A phenylalanine at the end of a run of glycines was the landmark of this site on the target, a VWA-like domain-containing protein from Geobacter sp. SVR. The binder was an antibody Fv. Every structure and every effect on binding here came from computation, with nothing measured.

Target sequence: MREHRRFGHDTPGIRKRKRLNLLVGVDVSDSTNIVAVREAFAAELMQVARGRDAAITVLYANSRIQHIESFKGSAGVVQRYDGGGFTDLRPVFDYARTMHPLPAAVIYLTDGIGPAPEQMEFPTLWVLTVEGGKPVPWGLELRLDV

Starting Fv: VH: EVQLQESGPSLVKPSQTLSLTCSVTGDSIIRGIWSWIRKFPGNKLEYMGYIRGKRRIYYHPSLKSRISITRDTSKNQYYLQLNSVTTEDTATYYCARFPPGYWGQGTSVTVSS VL: DIVLTQSPATLSVTPGDSVSLSCRASQSVGAMLHWYQQKSHESPRLLIKYATTSISGIPSRFSGSGSGTDFTLSINSVETEDFGMYFCQQFTDNSSTFGGGTKLEIK

Folding the sequences together gives this model.
């Protein structure tokens, strides 16, 4: 016979599972607007979130954030948006600082051409296009093979 | 160090095509945004357009019908073609790179009969 | 197109004066704005990138401030080699454009 403490009718463990809060940046400045690239990115994102109750916020950005989408769970379809122009990678990280809760990680699909923060407190995965390069020495990189 | 150098004719007749080459040394043109910019008499600068990656191109709307920007990665060069020129196209033409800080020396082009 | 309006068109100063040059954008460009100096018969020289970022090899008397629509290039204690044209340039999702320039000349 199990006992539940009366004061513990807010029983720990019920609804205690922490949601993985991910911020995803998608560079829409042209180099990343290819179906095969977006599909490869979506597959890698699913691997990062595998086995987790994830909340995924996607920021589509060139020189500014153009569009924001939110998904629950590990599966999301990264939409294709017409973009262009120049890239500023910093607004995505500025957005991360405003999130409640703060993101556990930032995952950024880009070719890496643009200014980025000199330092970053959020764990970051740079998902680079084939011809791309990491814009900064910090963070981890994953190069797409498409 | 990255260096850019424009080359091409200094005189072009009205209605002809202006063709310029930017030769790049010190880095590969595969990465970056490679621009053409011109300065008119009177010190007015116009951003003409860019090529980025394989075929990602921007053209200023006023030039869209007559401009072409292309590249040859094996020669590490990129090109400007401007069709149907008039005397209003007389300017100094620059190639430049984004991220910023690298410009060619410029080439003066006169359109005159 | 995003219009960049530079003012004043001409600024006459004595060496040693401190000056501020204005660039105003018709809509927000965030921090995607650069400042150039151009002397006669030369290509533009980058002074400040991304509104406020210093460039190696540029004298510390040059500094940039602002974001969004209003930007300032400051020159503390102008030197004789500083006379010439100054341009702002923006890079955004709408294209790239230049301001009309400010001529800095000796009084």
């Amino acid at each position: 016979m199990r006992e539940h403490r009366r004061f513990g009718h807010d029983t720990p463990g019920i609804r205690k599972r922490k949601r993985l809060n991910l911020l995803v940046g998608v560079d829409v400045s042209d180099s990343t607007n290819i179906v095969a690239v977006r599909e490869a990115f979506a597959a890698e994102l699913m691997q990062v979130a595998r086995g987790r109750d994830a909340a995924i916020t996607v920021l589509y950005a060139n020189s500014r954030i153009q569009h924001i989408e939110s998904f629950k769970g590990s599966a999301g379809v990264v939409q294709r948006y017409d973009g262009g122009g120049f890239t500023d990678l910093r607004p995505v990280f500025d957005y991360a600082r405003t999130m409640h809760p703060l993101p556990a990680a930032v995952i950024y699909l880009t070719d890496g051409i643009g200014p980025a923060p000199e330092q970053m407190e959020f764990p970051t995965l740079w998902v680079l296009t084939v011809e791309g390069g990491k814009p900064v020495p910090w963070g981890l990189e994953l190069r797409l093979d498409v | 160090e990255v260096q850019l150098q424009e080359s091409g004719p200094s005189l072009v007749k009205p209605s002809q095509t202006l063709s310029l080459t930017c030769s790049v040394t010190g880095d590969s043109i595969i990465r970056g945004i490679w621009s053409w910019i011109r300065k008119f008499p009177g010190n007015k600068l116009e951003y003409m357009g860019y090529i980025r990656g394989k075929r990602r191109i921007y053209y200023h709307p006023s030039l869209k019908s007559r401009i072409s920007i292309t590249r040859d990665t094996s020669k590490n060069q990129y090109y400007l073609q401007l069709n149907s020129v008039t005397t209003e196209d007389t300017a100094t033409y620059y190639c430049a790179r984004f991220p910023p800080g690298y410009w060619g020396q410029g080439t003066s082009v006169t359109v005159s009969s | 197109d995003i219009v960049l309006t530079q003012s004043p068109a001409t600024l006459s100063v004595t060496p040693g004066d401190s000056v501020s040059l204005s660039c105003r954008a018709s809509q927000s460009v965030g921090a995607m704005l650069h400042w150039y100096q151009q002397k006669s018969h030369e290509s533009p020289r980058l002074l400040i990138k991304y509104a406020t970022t210093s460039i190696s090899g540029i004298p510390s008397r040059f500094s940039g401030s602002g974001s969004g629509t209003d930007f300032t290039l400051s020159i503390n204690s102008v030197e004789t080699e500083d006379f010439g044209m100054y341009f702002c340039q923006q890079f955004t999702d709408n294209s790239s454009t230049f301001g009309g320039g400010t001529k800095l000349e000796i009084k």

Numbering runs sequentially along each chain, and binder residues carry a VH or VL label. At the start, that phenylalanine, target F86, lay among VH I33, Y47 and Y50 and VL F91 and S96. Nearby, VH R52 formed a salt bridge with target D111, as did VL D93 with target R64. Each mutant was built on and compared with the best design so far, called the parent sequence.

The first mutant combined P to M at VH position 99, M to N at VL position 32 and F to W at VL position 91: predicted binding went down. The original residues had rested against target I113, D88 and P115, and F86, respectively. The mutant could not be placed reliably on the target, and the blame could not be divided among its replacements.

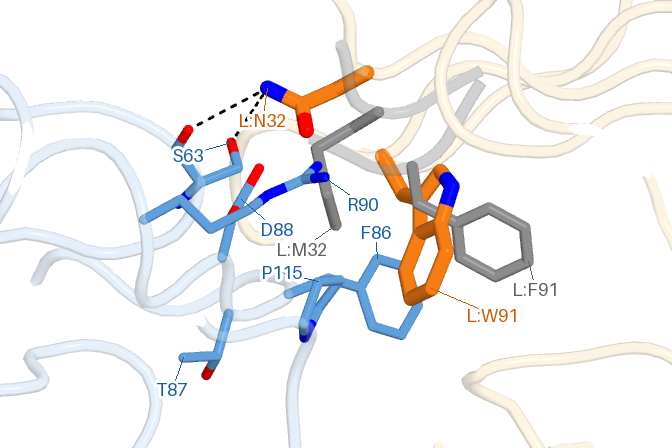
VL M32 to N and F91 to W are shown near target F86, D88 and P115, with old side chains gray, new ones orange and target residues blue. Throughout, dashed lines are the polar contacts of just the one model drawn; some don't hold up in repeat predictions, and the text doesn't count them.

After R to F at VH position 52, the binder was predicted to bind far more loosely. This CDR-H2 arginine had paired with target D111 and hydrogen-bonded to S29, T87 and the G85 backbone. No dependable pose emerged, but a phenyl ring offers neither charge nor hydrogen-bond donors, so losing that network was the likely cause.

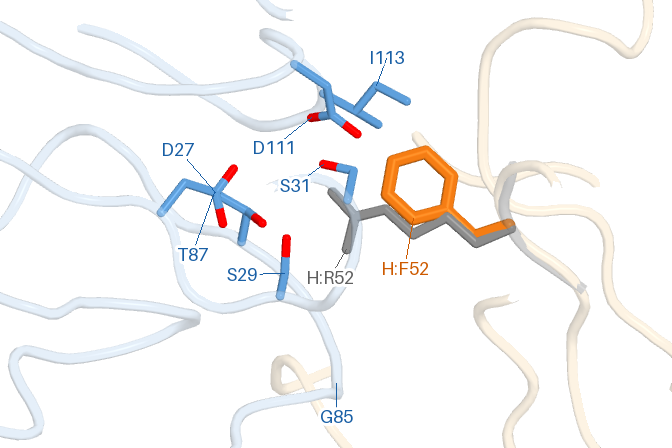
VH R52 to F is laid onto the parent's pose beside target S29, G85, T87 and D111.

With R to L at VH position 31, G to P at VH position 32 and S to M at VL position 96 installed, the model indicated a far inferior binder. VH R31 had lain along target E131 to G133, VH G32 had grazed I113, and VL S96 had touched F86. Proline may have distorted CDR-H1, though the pose was uncertain and no replacement was isolated.

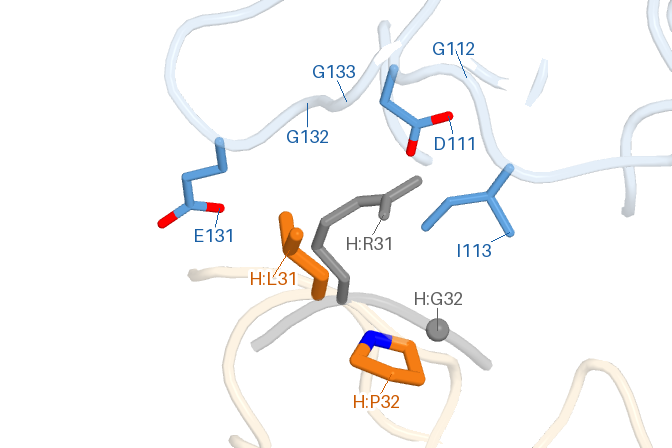
VH R31 to L and G32 to P appear with target I113 and E131 to G133.

The mutant with V to W at VL position 29 showed a predicted affinity loss. This CDR-L1 valine had no steady contact with the target and the new complex was unresolved, so contacts did not explain the result. Perhaps the bulky indole disturbed its own loop.

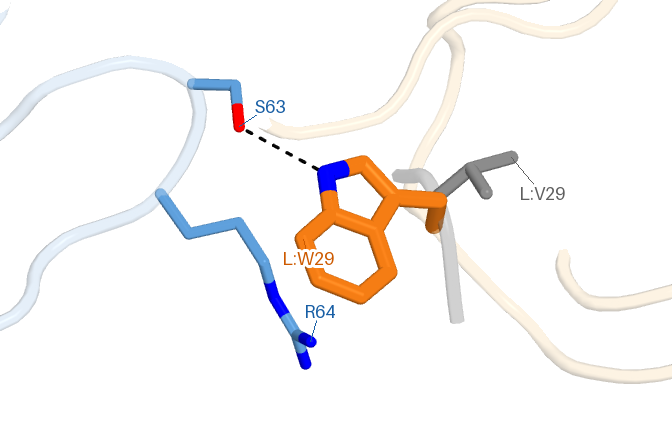
VL V29 to W is drawn with target S63 and R64.

The modelled affinity conferred by Y to V at VL position 50 trailed far behind that of the parent sequence. The CDR-L2 tyrosine had leaned on target P115, and aromatic rings make good partners for proline. Valine was probably too short to substitute, although there was no trustworthy pose to check.

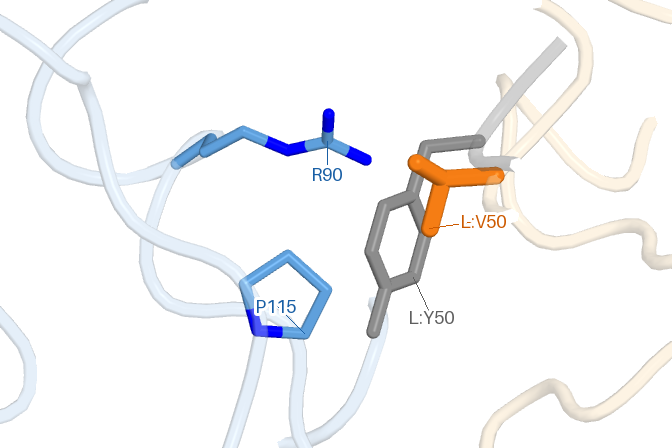
VL Y50 to V is shown beside target R90 and P115.

Next came Y to S at VH position 50, F to M at VH position 98 and M to I at VL position 32: computed binding fell sharply. VH Y50 had touched target F86 and hydrogen-bonded to the G85 backbone, VH F98 had brushed I113, and VL M32 had met D88 and P115. Any of these could have mattered, and the mutant's placement remained unclear.

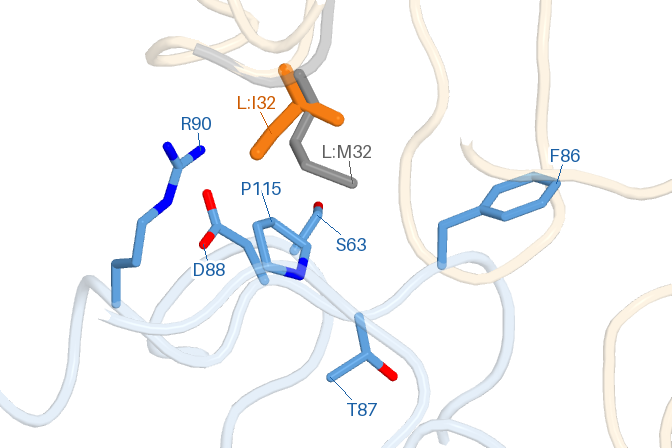
VL M32 to I is overlaid on the parent's pose near target D88, R90 and P115.

After R to S at VH position 56, the binder was expected to bind tighter. The CDR-H2 arginine had contacted target D30, whereas serine met both D30 and S31. VH R52 also gained a salt bridge to target D27, and VH R55 reached I34, suggesting that a smaller residue let the loop settle closer. This mutant became the parent sequence.

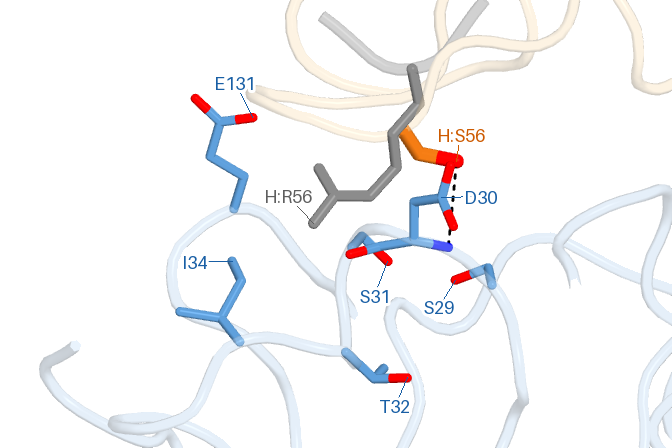
VH R56 to S appears with target D30, S31 and I34.

With F to T at VL position 91 installed, the prediction was a superior binder. Threonine in this CDR-L3 position still touched target F86, while VL T92 lost a contact with S63. The contacts offered no clear reason, but less crowding around target F86 would fit, including with the earlier tryptophan-containing mutant. The threonine was carried forward.

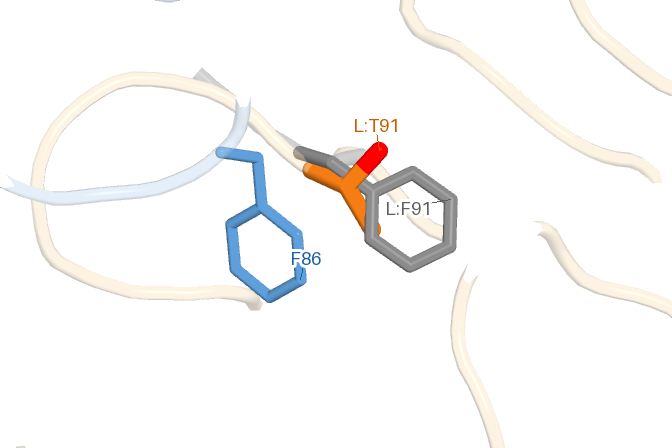
VL F91 to T is shown against target F86.

The mutant with T to I at VL position 92 gave a computed loss of affinity. This threonine's backbone had hydrogen-bonded to the backbone of target F86. Isoleucine instead lay against target S63 and R64, and VH Y47 picked up contact with F86. The larger side chain may have pulled CDR-L3 out of its backbone pairing.

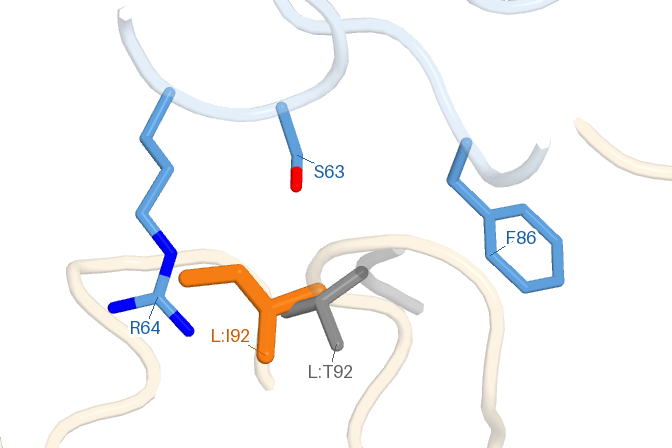
VL T92 to I is drawn among target S63, R64 and F86.

The predicted affinity conferred by K to R at VH position 54, G to N at VL position 30 and T to I at VL position 92 fell short of the parent's. VH position 54 only skimmed target E131 either way, VL N30 brushed S63 and R64, and VH Y50 gained contact with G85. VL I92 again gave up the backbone bond to target F86, making it the likeliest culprit.

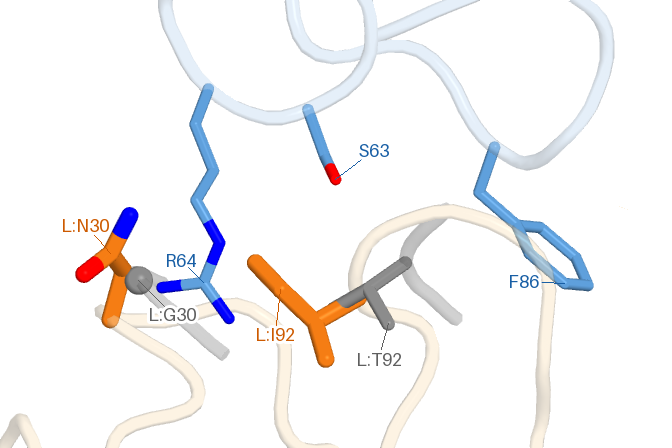
VL T92 to I and G30 to N appear near target S63, R64 and F86.

Another mutant carried R to N at VH position 52, T to S at VL position 91 and N to R at VL position 94: modelled binding dropped. VL S91 kept touching target F86, and VL R94 reached G84. VH N52, however, merely contacted target S31, abandoning the salt bridges to D27 and D111 and the hydrogen bonds to G85 and T87. New bonds from VH Y50 and S56 to target D30 apparently did not compensate.

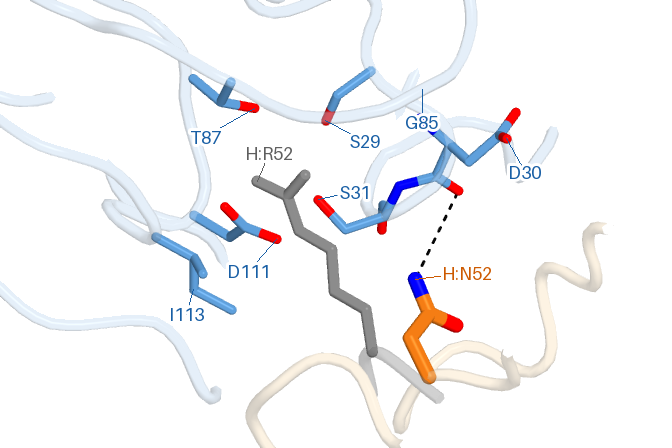
VH R52 to N is shown with target S31, G85, T87 and D111.

After K to R at VH position 54 and T to I at VL position 92, the binder was predicted to hold more loosely. Here VH R54 hydrogen-bonded with target E131 and V146, and VL N94 with G85. But the bond from VL position 92 to target F86 vanished again, along with those from VH Y50 and R52 to G85 and from VL D93 to S63. These central losses probably outweighed the gains.

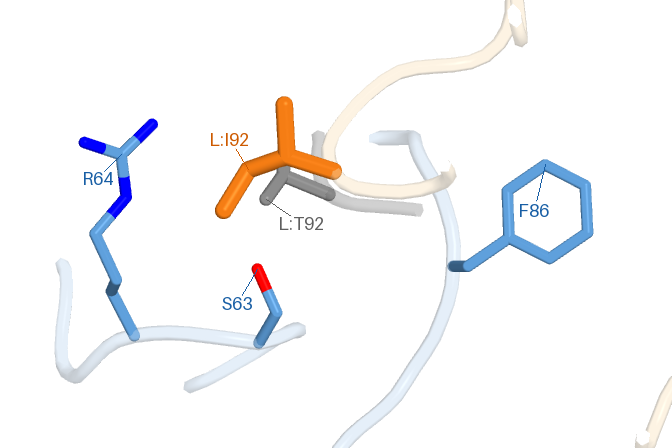
VL T92 to I is pictured beside target S63, R64 and F86.

With R to L at VH position 31, Y to G at VL position 50 and S to F at VL position 96 installed, a much inferior binder was expected. VH R31 had hydrogen-bonded to the backbone of target E131 and G132, VL Y50 had covered R90 and P115, and VL S96 had adjoined F86. No convincing complex formed, leaving lost hydrogen bonds, lost ring contact and crowding all plausible.

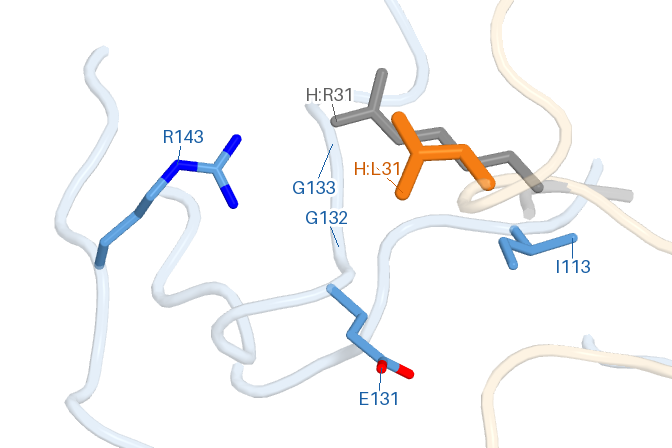
VH R31 to L is drawn with target E131, G132, G133 and R143.

The mutant with F to W at VH position 98, G to N at VL position 30 and A to S at VL position 31 brought a predicted affinity gain. In CDR-H3, VH F98 had rested on target F86, and the larger indole extended across I113, G114 and P115 too. VL S31 turned a faint contact with target R90 into a hydrogen bond, while VL N30 only grazed S63 and R64. Tryptophan and serine looked the likely contributors, though neither was tested alone. All three joined the parent sequence.

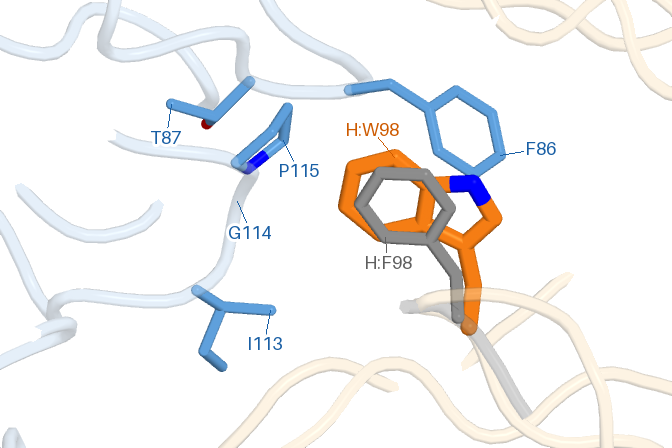
VH F98 to W appears with target F86, I113, G114 and P115.

The computed affinity conferred by P to M at VH position 99 lagged far behind the parent's. Proline had scarcely met target I113. Methionine reached target G114 and VH R31 gained hydrogen bonds, but VH W98 lost target P115 and VH R52 lost its packing on I113. Proline's value may therefore have been in shaping CDR-H3, which would also fit the first mutant.

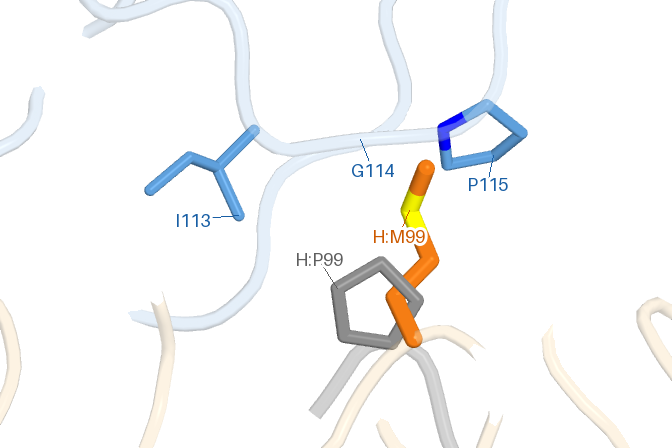
VH P99 to M is shown near target I113, G114 and P115.

Then came K to R at VH position 54 with S to K at VL position 95: predicted binding went up. VL S95 had only brushed target F86, whereas lysine lay along G85 and hydrogen-bonded to the G83 backbone. VH K54 had rested on target E131, while arginine just skimmed E131 and V146. VL M32 also gained contact with target P115, and VH Y47 left F86. Lysine's reach to an exposed backbone seemed the better explanation, but it was not isolated. Both replacements were kept.

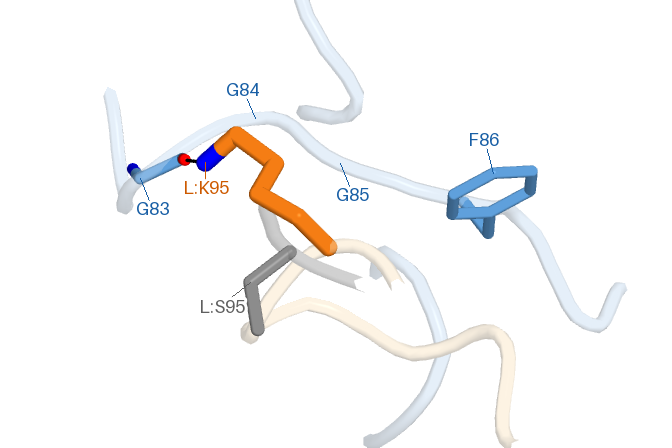
VL S95 to K is drawn beside target G83, G84, G85 and F86.

That mutant was the best overall, with a confidently modelled interface and far better predicted binding than the start. It carried VH R54, S56 and W98 together with VL N30, S31, T91 and K95.

Final Fv: VH: EVQLQESGPSLVKPSQTLSLTCSVTGDSIIRGIWSWIRKFPGNKLEYMGYIRGRRSIYYHPSLKSRISITRDTSKNQYYLQLNSVTTEDTATYYCARWPPGYWGQGTSVTVSS VL: DIVLTQSPATLSVTPGDSVSLSCRASQSVNSMLHWYQQKSHESPRLLIKYATTSISGIPSRFSGSGSGTDFTLSINSVETEDFGMYFCQQTTDNKSTFGGGTKLEIK

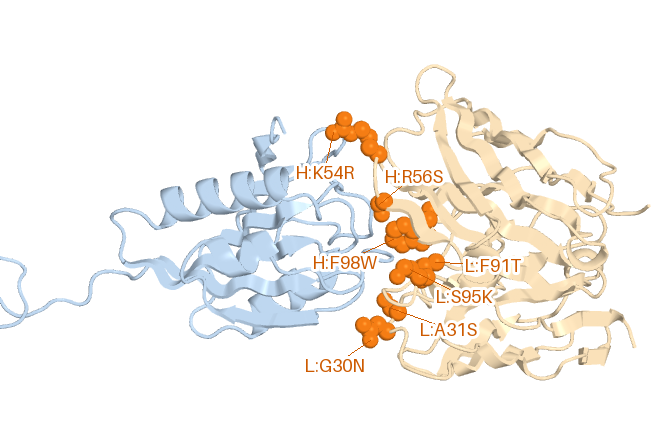
The whole final complex is shown with the target pale blue, the binder pale orange and side chains that differ from the start as orange spheres.

The predictions favored a binder that surrounded target F86 without crowding it, using aromatics at VH positions 50 and 98, isoleucine at VH 33 and small residues at VL 91 and 96. They favored arginine at VH 52 for target D27 and D111, a small serine at VH 56 beside D30, and aspartate at VL 93 for R64. Target P115 was covered by VL Y50, VL M32 and VH W98, with VL S31 bonding to nearby R90. Exposed target backbone found partners in VH R31, VL T92 and VL K95.

On single-replacement evidence, the things to avoid were phenylalanine at VH 52, methionine for the proline at VH 99, valine for the ring at VL 50, tryptophan at VL 29 and isoleucine at VL 92. Extra contacts at the edges did not rescue predicted binding when the central salt bridges or the backbone pairing with target F86 were lost.